User: The target is the universal stress protein UspA from Halobacteriales.

Target sequence: MCLLGEYCCMTTYLVGTDGLETSAALSEYLGETVREGDVVHVVCALGPTPEQAEIDRGEEAIAVFADGLGDRISVEHHRPIRSTPPARELLITAREVDADRIVVGLRQHSRTERVISGSTAQDVLKNADRPVVAVPLDAA

Starting minibinder: PKPPFVIGVGEDYDYEEAFEAFREYYEEEIKNGDDEEAREQYLEILEIIRERIEERRAEAAAAAN

Structure prediction before any mutation:
């Protein structure tokens, strides 16, 4: 137990996901990295007019983190639906929750079908004002 | 899967390792890819990391005096 104040050794992560594959990879990384008492905020940024199927897939993608990590840490879900570009939505949310780190996935050759792990992830890397953990998603 | 790496602002990160990891991960697209916008983004990110390396080296040189 820390005697110095309100929280000790706590790290707050903001995680951007765009689907089950991304969530699985990022949850695996977080499972090896987070410690008891850490906080994980999960965002699935949807376009301005998402269809119900997109919303359902986003909720499934977010749920991966609670299922995999929820016994050890606090997992906070965010479903911001804004007219802002997805990269800005992630950056704004990171500021709102005072994240210590942003976590995103990187893919080769596929930016147009993914909101978070393609060109959006690269935009986050270019514009972040805090550390970004980039997790390569293309596995053998 | 390849190991994660950290990019951005901060004091305790190995920016040289991040530079090599990012460059290696996108090496084929940078050299031989047909998506010029993607290539420009990769090179811009590498430049950001290089600037952090230079800043870290300047800080180390100042502390050594």
């Amino acid at each position: 137990m820390c005697l110095l104040g309100e929280y000790c050794c706590m790290t707050t992560y903001l995680v951007g996901t765009d689907g089950l594959e991304t969530s699985a990879a990022l949850s695996e990384y977080l499972g090896e990295t987070v410690r008891e008492g850490d906080v994980v905020h999960v965002v699935c940024a949807l376009g301005p007019t998402p269809e119900q199927a997109e919303i359902d897939r986003g909720e499934e993608a977010i749920a991966v983190f609670a299922d995999g990590l929820g016994d050890r840490i606090s997992v906070e879900h965010h479903r911001p639906i804004r007219s802002t570009p997805p990269a800005r939505e992630l950056l704004i949310t990171a500021r709102e929750v005072d994240a210590d780190r942003i976590v995103v996935g990187l893919r080769q050759h596929s930016r147009t079908e993914r909101v978070i792990s393609g060109s959006t992830a690269q935009d986050v890397l270019k514009n972040a004002d805090r550390p970004v953990v980039a997790v390569p998603l293309d596995a053998a | 899967p390849k190991p994660p790496f950290v990019i951005g602002v901060g004091e305790d990160y190995d920016y040289e390792e991040a530079f090599e990891a990012f460059r290696e991960y996108y090496e084929e697209e940078i050299k031989n890819g047909d998506d010029e916008e993607a290539r420009e983004q990769y090179l811009e990110i590498l430049e950001i990391i290089r600037e952090r390396i230079e800043e870290r080296r300047a800080e180390a040189a100042a502390a050594a005096n």

All structures and outcomes here are computed predictions, not laboratory measurements.

The first binder mutant has methionine in place of Tyr25, isoleucine in place of Gln41 and leucine in place of Ile45. Is that positive, negative or null for affinity?

Reply: Strongly negative, by prediction. In the binder's second helix, Ile45 rests on target Leu125 and Gln41 grazes target Ser119 and Gln122; Tyr25, in the first helix, has no stable contact. The mutant cannot be placed reliably, so the cause is unclear. The starting design stays.

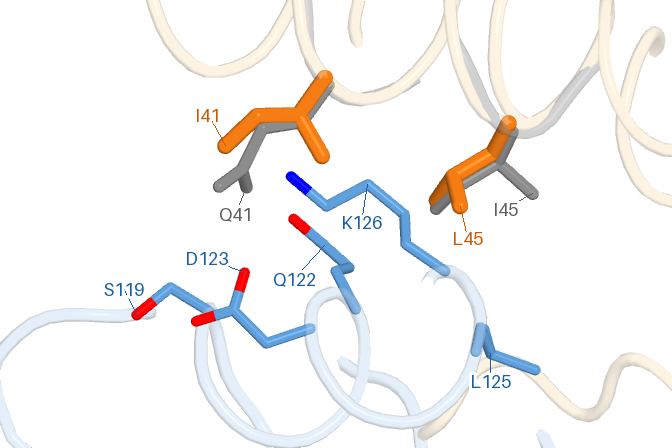
Isoleucine in place of Gln41 and leucine in place of Ile45, overlaid on the earlier pose near target Gln122 and Leu125, with old side chains gray, new ones orange and target residues blue. These views use one predicted model apiece and draw its polar contacts as dashes; the text goes by what most predictions agree on, which may be fewer bonds.

User: Is it bad news to put asparagine in place of Gln41, methionine in place of Glu44 and tyrosine in place of Ile48?

Reply: Yes, predicted binding falls. Binder Ile48 originally leans on target Lys126, while Glu44 has no consistent partner. With no dependable pose for the mutant, none of these second-helix mutations can be singled out.

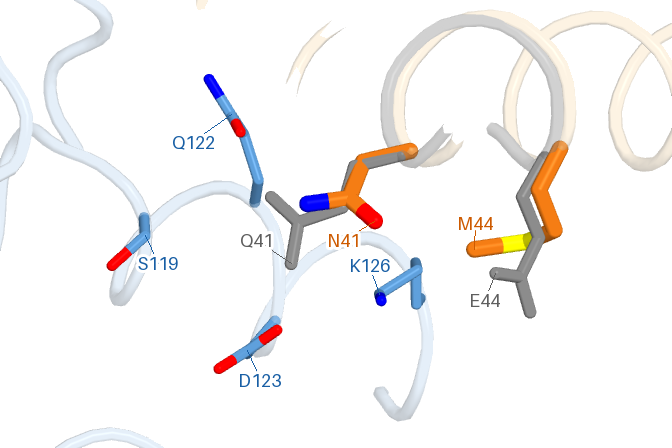
Asparagine in place of Gln41 and methionine in place of Glu44, overlaid on the earlier pose near target Ser119 and Gln122.

User: How does alanine in place of Pro4 rank against the starting design?

Reply: About level in predicted binding. This strand position keeps target Tyr29 and loses Val135, while binder Lys2 and Phe5 pick up target Ala139 and Pro136 respectively, perhaps compensating. The starting design stays.

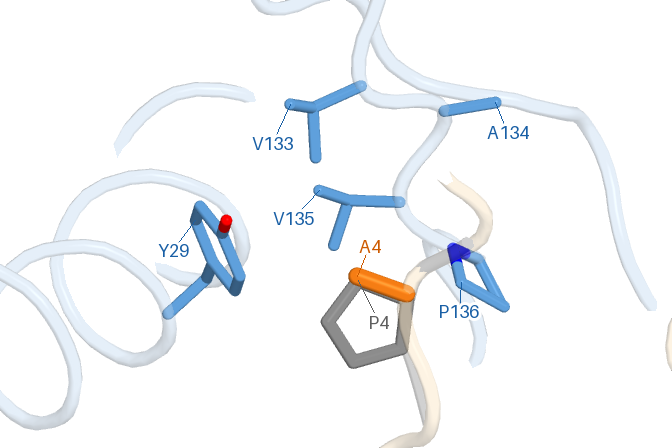
Alanine in place of Pro4, near target Tyr29 and Val135.

User: Rate alanine in place of Pro4 together with alanine in place of Val9 and tryptophan in place of Tyr42.

Reply: Positive for predicted affinity, and all three carry forward. Binder Tyr42 has no lasting contact, but the larger tryptophan reaches from the second helix to target Leu106 and Pro136 and hydrogen-bonds to the Arg107 backbone. Binder Tyr25 gains a hydrogen bond to target Gln108, while loop position 9 trades target Asp129 and Arg130 for a brush with Pro131. Since Ala4 alone is neutral, tryptophan is a plausible cause, though no mutant isolates it.

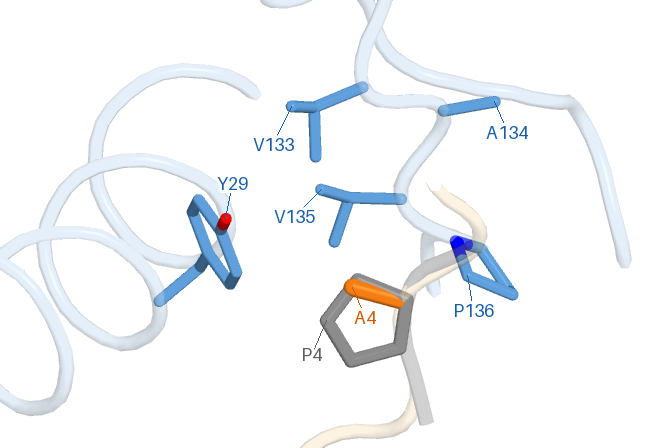
Alanine in place of Pro4 in the triple mutant, near target Tyr29 and Pro136.

User: Does alanine in place of Ile30 hurt?

Reply: Yes, predicted binding drops sharply. Ile30, in the binder's first helix, lies against target Gln108. The mutant has no reliable pose, but alanine may be too small to support that contact.

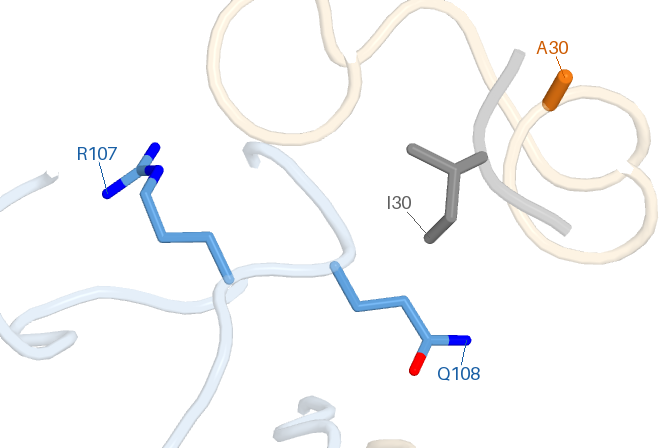
Alanine in place of Ile30, overlaid on the earlier pose near target Arg107 and Gln108.

User: Where does a mutant with arginine in place of Lys2, valine in place of Ala4 and aspartate in place of Tyr25 rank?

Reply: Far below the best design so far, by prediction. Beforehand, binder Lys2 touches target Ala25, Glu28 and Val135, binder Ala4 meets target Tyr29, and binder Tyr25 spans target Gln108 and Pro136. Losing the aromatic ring could matter, but the mutant's placement is too uncertain to tell.

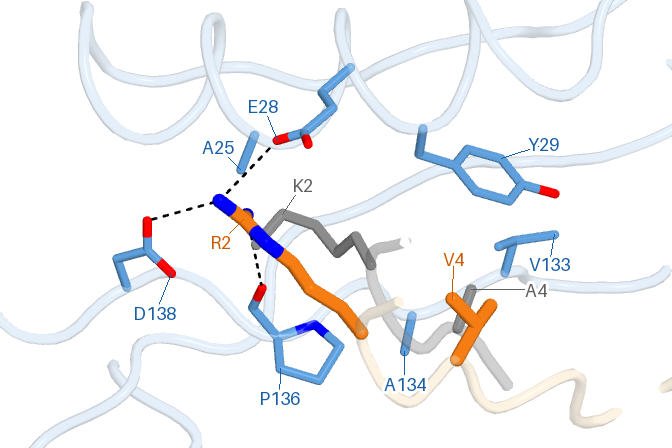
Arginine in place of Lys2 and valine in place of Ala4, near target Glu28 and Tyr29.

User: Rate arginine in place of Lys2, glutamate in place of Asp35 and leucine in place of Ala38.

Reply: Strongly negative for expected affinity. Binder Arg2 forms a salt bridge with target Glu28, but loop position 35 abandons target Arg107, His109 and Ser110 to pair with Arg111. Binder Ala38 fits against target Arg107 and Gln108, whereas leucine only skims Gln108. The longer side chains may disturb the fit against this target loop.

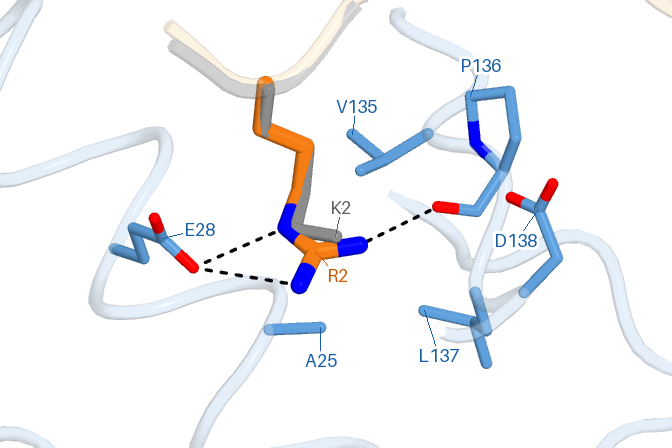
Arginine in place of Lys2, near target Glu28, Val135 and Pro136.

User: Is leucine in place of Glu37 bad news?

Reply: Yes, very bad for modelled binding. Glu37, in the binder's second helix, forms a salt bridge with target Arg107. Uncharged leucine meets target Gln108 instead, the pose shifts, and binder Tyr25 loses its hold on Gln108. The charge pair probably helps position the binder.

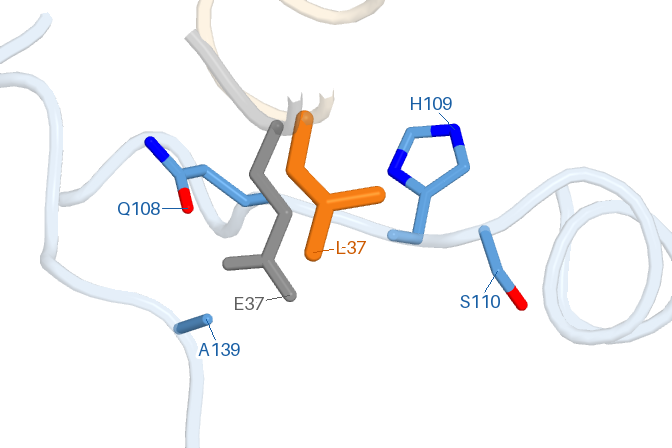
Leucine in place of Glu37, with the old binder overlaid on the new pose near target Gln108, His109 and Ser110.

User: How does lysine in place of Arg52 rank?

Reply: Above the best design so far in predicted binding, so it is kept. Arginine hydrogen-bonds from the second helix to the backbone of target Leu125, while lysine only grazes Leu125 and Lys126. These contacts don't explain the gain.

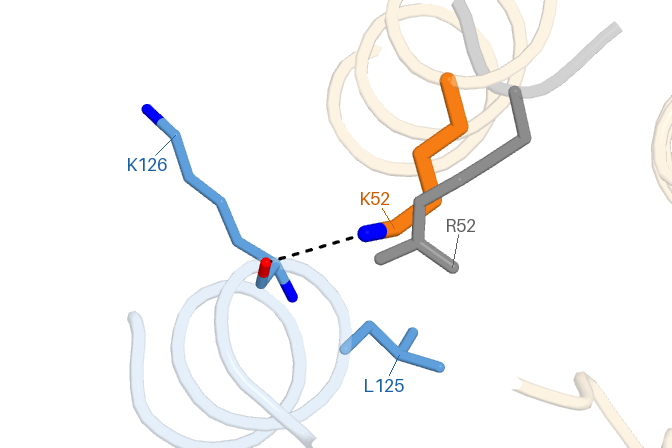
Lysine in place of Arg52, near target Leu125 and Lys126.

User: Rate serine in place of Pro1, alanine in place of Pro3 and valine in place of Ile45.

Reply: Positive for computed affinity, and all three are kept. Binder position 1 still just brushes target Glu32, but Ala3 settles onto target Pro136 and binder Lys2 gains target Tyr29. Position 45 keeps target Leu125 and loses Leu106 here. Removing the prolines may let the tail fit better, though the effects aren't separated.

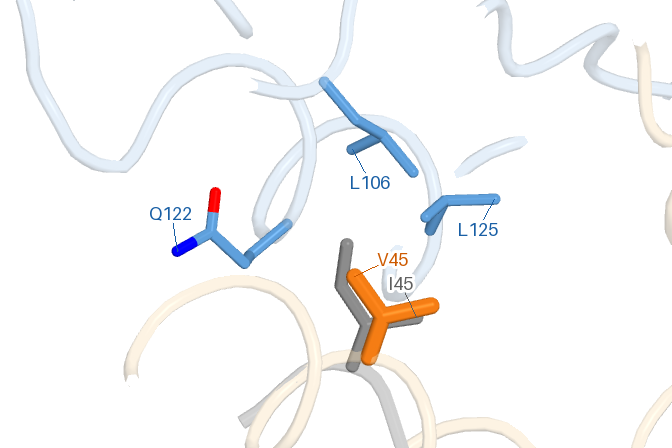
Valine in place of Ile45, near target Leu106 and Leu125.

User: Is leucine in place of Ile7 harmful?

Reply: No, predicted binding improves, and leucine stays. Both strand residues touch target Leu125 and make a backbone hydrogen bond with Val132. Elsewhere, binder Lys52 gains a hydrogen bond to the target Lys126 backbone, and binder Phe22 leaves target Leu106. Leucine's different branching may adjust the packing.

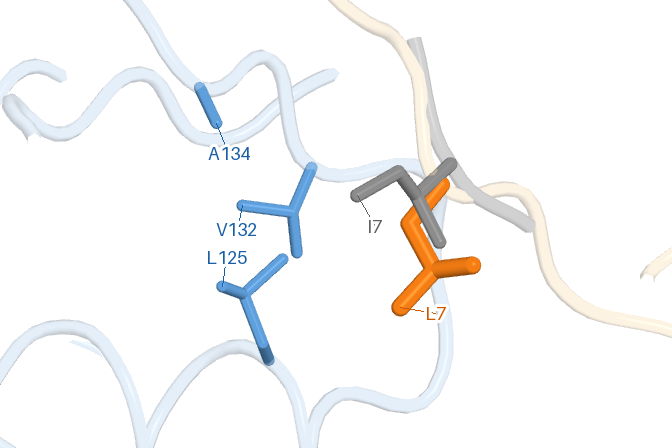
Leucine in place of Ile7, near target Leu125 and Val132.

User: Where does threonine in place of Ile48 rank?

Reply: Far below the best design so far, as modelled. Isoleucine lies against target Gln122 and Lys126. Threonine keeps Lys126 and hydrogen-bonds to Gln122, but binder Gln41 loses its own bond and packing there. The new bond apparently cannot repay that loss and the smaller nonpolar surface.

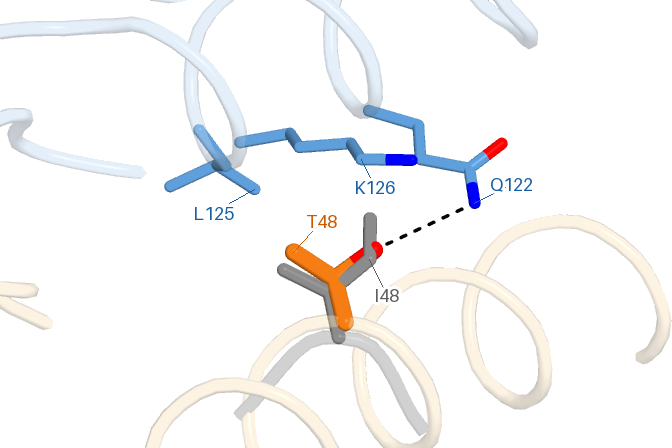
Threonine in place of Ile48, near target Gln122 and Lys126.

User: Rate threonine in place of Gln41, tyrosine in place of Ile48 and glutamate in place of Lys52.

Reply: Strongly negative for predicted affinity. Binder Gln41 hydrogen-bonds to target Gln122 and the Arg107 backbone, whereas the shorter threonine only meets Gly118. Tyrosine trades target Gln122 for Leu125, and glutamate loses the bond to target Lys126. Binder Asp34 also releases target Ser110. Any of these losses could contribute.

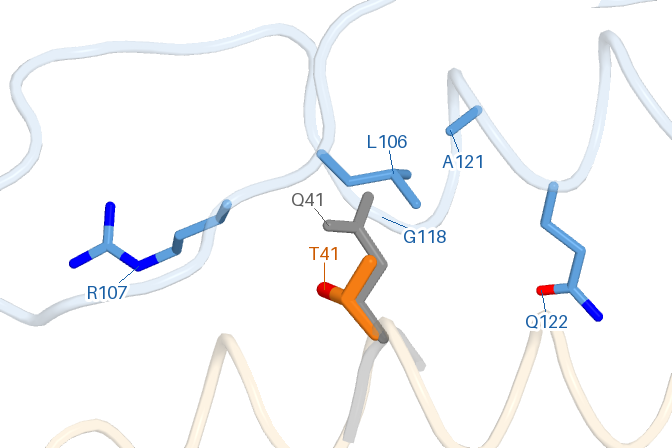
Threonine in place of Gln41, near target Arg107, Gly118 and Gln122.

User: Is it bad news to have lysine in place of Ala3 and threonine in place of both Glu37 and Ala38?

Reply: Yes, binding is expected to be far weaker. Binder Thr38 hydrogen-bonds to target Arg107, but the salt bridge from position 37 disappears, as do binder Asp34's bonds to target Ser110. The new lysine scarcely reaches target Pro136. The lost bridge is a likely contributor, given the result with leucine at 37.

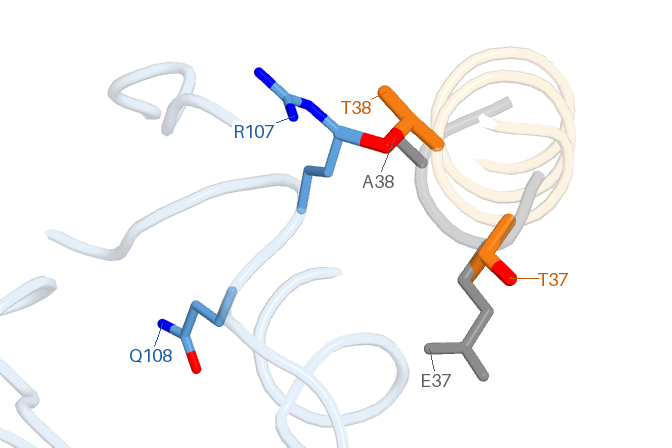
Threonine in place of both Glu37 and Ala38, near target Arg107 and Gln108.

User: Rank the mutant with tyrosine in place of Lys2, methionine in place of Leu7 and serine in place of Asp34.

Reply: Far below the best design so far in computed binding. Tyrosine keeps target Tyr29 and Val135 but lacks lysine's salt bridge to Asp138 and bonds to Glu32 and Pro136. Serine, in the binder's loop, loses the hydrogen bonds to target Ser110. Methionine preserves the strand contacts, so the other two mutations seem likelier causes.

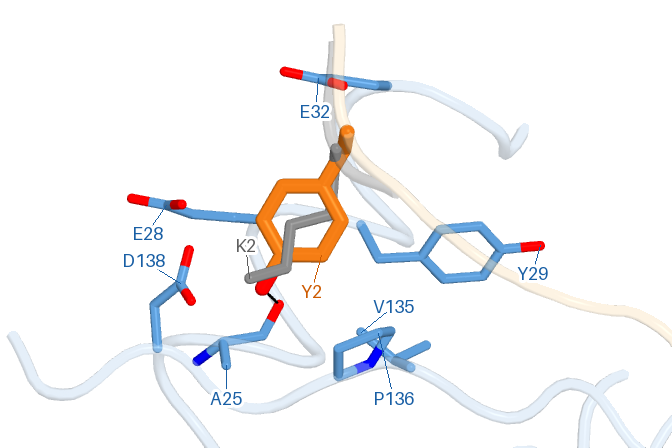
Tyrosine in place of Lys2, near target Tyr29, Val135 and Asp138.

User: Is tyrosine in place of Lys52 positive, negative or null?

Reply: Strongly negative, by prediction. The bond to the target Lys126 backbone goes, and the ring finds no stable partner. Binder Lys2 also loses target Ala25, Glu28 and Tyr29, suggesting a disturbance beyond the mutated site.

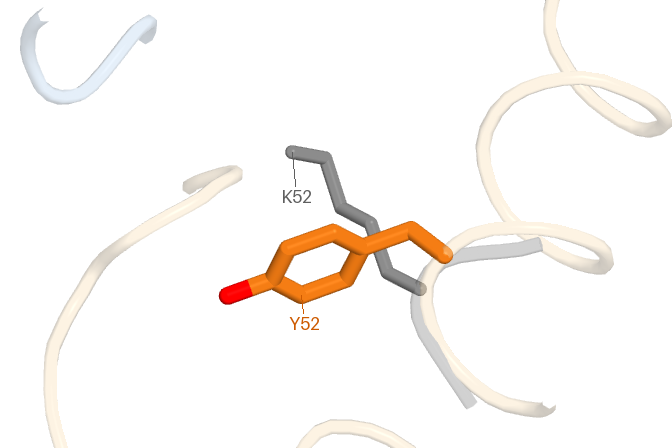
Tyrosine in place of Lys52, with the old binder overlaid on the new pose and no target residue close enough to draw.

User: Does it hurt to put proline in place of both Ser1 and Lys2, with valine in place of Ile30?

Reply: Yes, predicted binding weakens. Binder position 1 loses its faint touch on target Glu32, position 2 retains only target Glu28, and valine hardly reaches target Gln108. Either the diminished tail contacts or the shorter side chain at 30 could be responsible.

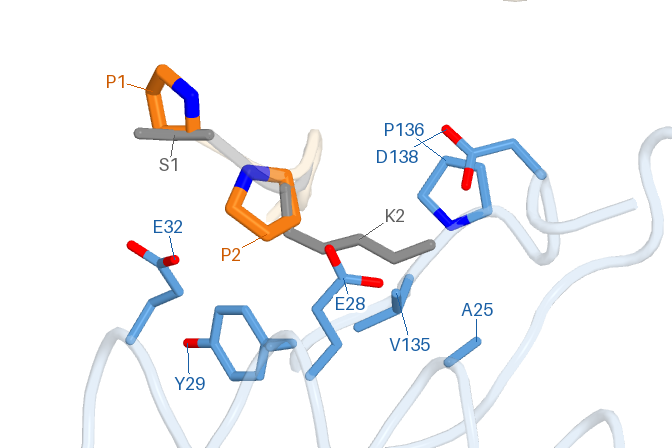
Proline in place of both Ser1 and Lys2, near target Glu28, Glu32 and Asp138.

User: Which design is best overall, and what does this target want?

Reply: The mutant that introduces Leu7, which also carries Ser1, Ala3, Ala4, Ala9, Trp42, Val45 and Lys52. It is predicted to bind far better than the start, with a confidently modelled interface.

Final sequence: SKAAFVLGAGEDYDYEEAFEAFREYYEEEIKNGDDEEAREQWLEVLEIIREKIEERRAEAAAAAN

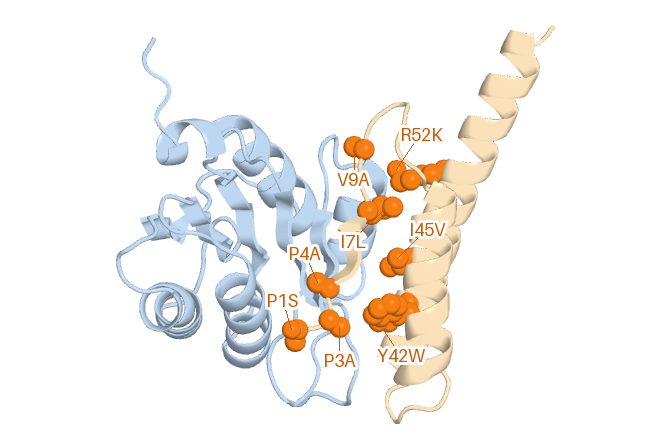
The final complex, with the target pale blue, the binder pale orange and side chains that differ from the start as orange spheres.

The predictions favor a binder strand whose Phe5 and Leu7 pair through the backbone with target Ala134 and Val132, with leucine preferred to isoleucine against target Leu125. Ahead of it, they favor small residues around binder Lys2, whose charge reaches target Asp138.

Along the target loop from Leu106 to Ser110, the favored binder offers acidic Asp34, Asp35 and Glu37, the last two pairing with target Arg107. It adds small Ala38, hydrogen-bonding Gln41, and bulky Tyr25, Ile30 and Trp42. Of these, only Ile30 and Glu37 are tested individually. Against the target helix bearing Gln122, Leu125 and Lys126, the predictions favor nonpolar binder Val45 and Ile48, with lysine at 52.

They disfavor removing the charge at binder position 37, shrinking Ile30, and putting threonine at 48 or tyrosine at 52. Mutants replacing Lys2, Tyr25 or Gln41 also fare poorly, though always alongside other mutations.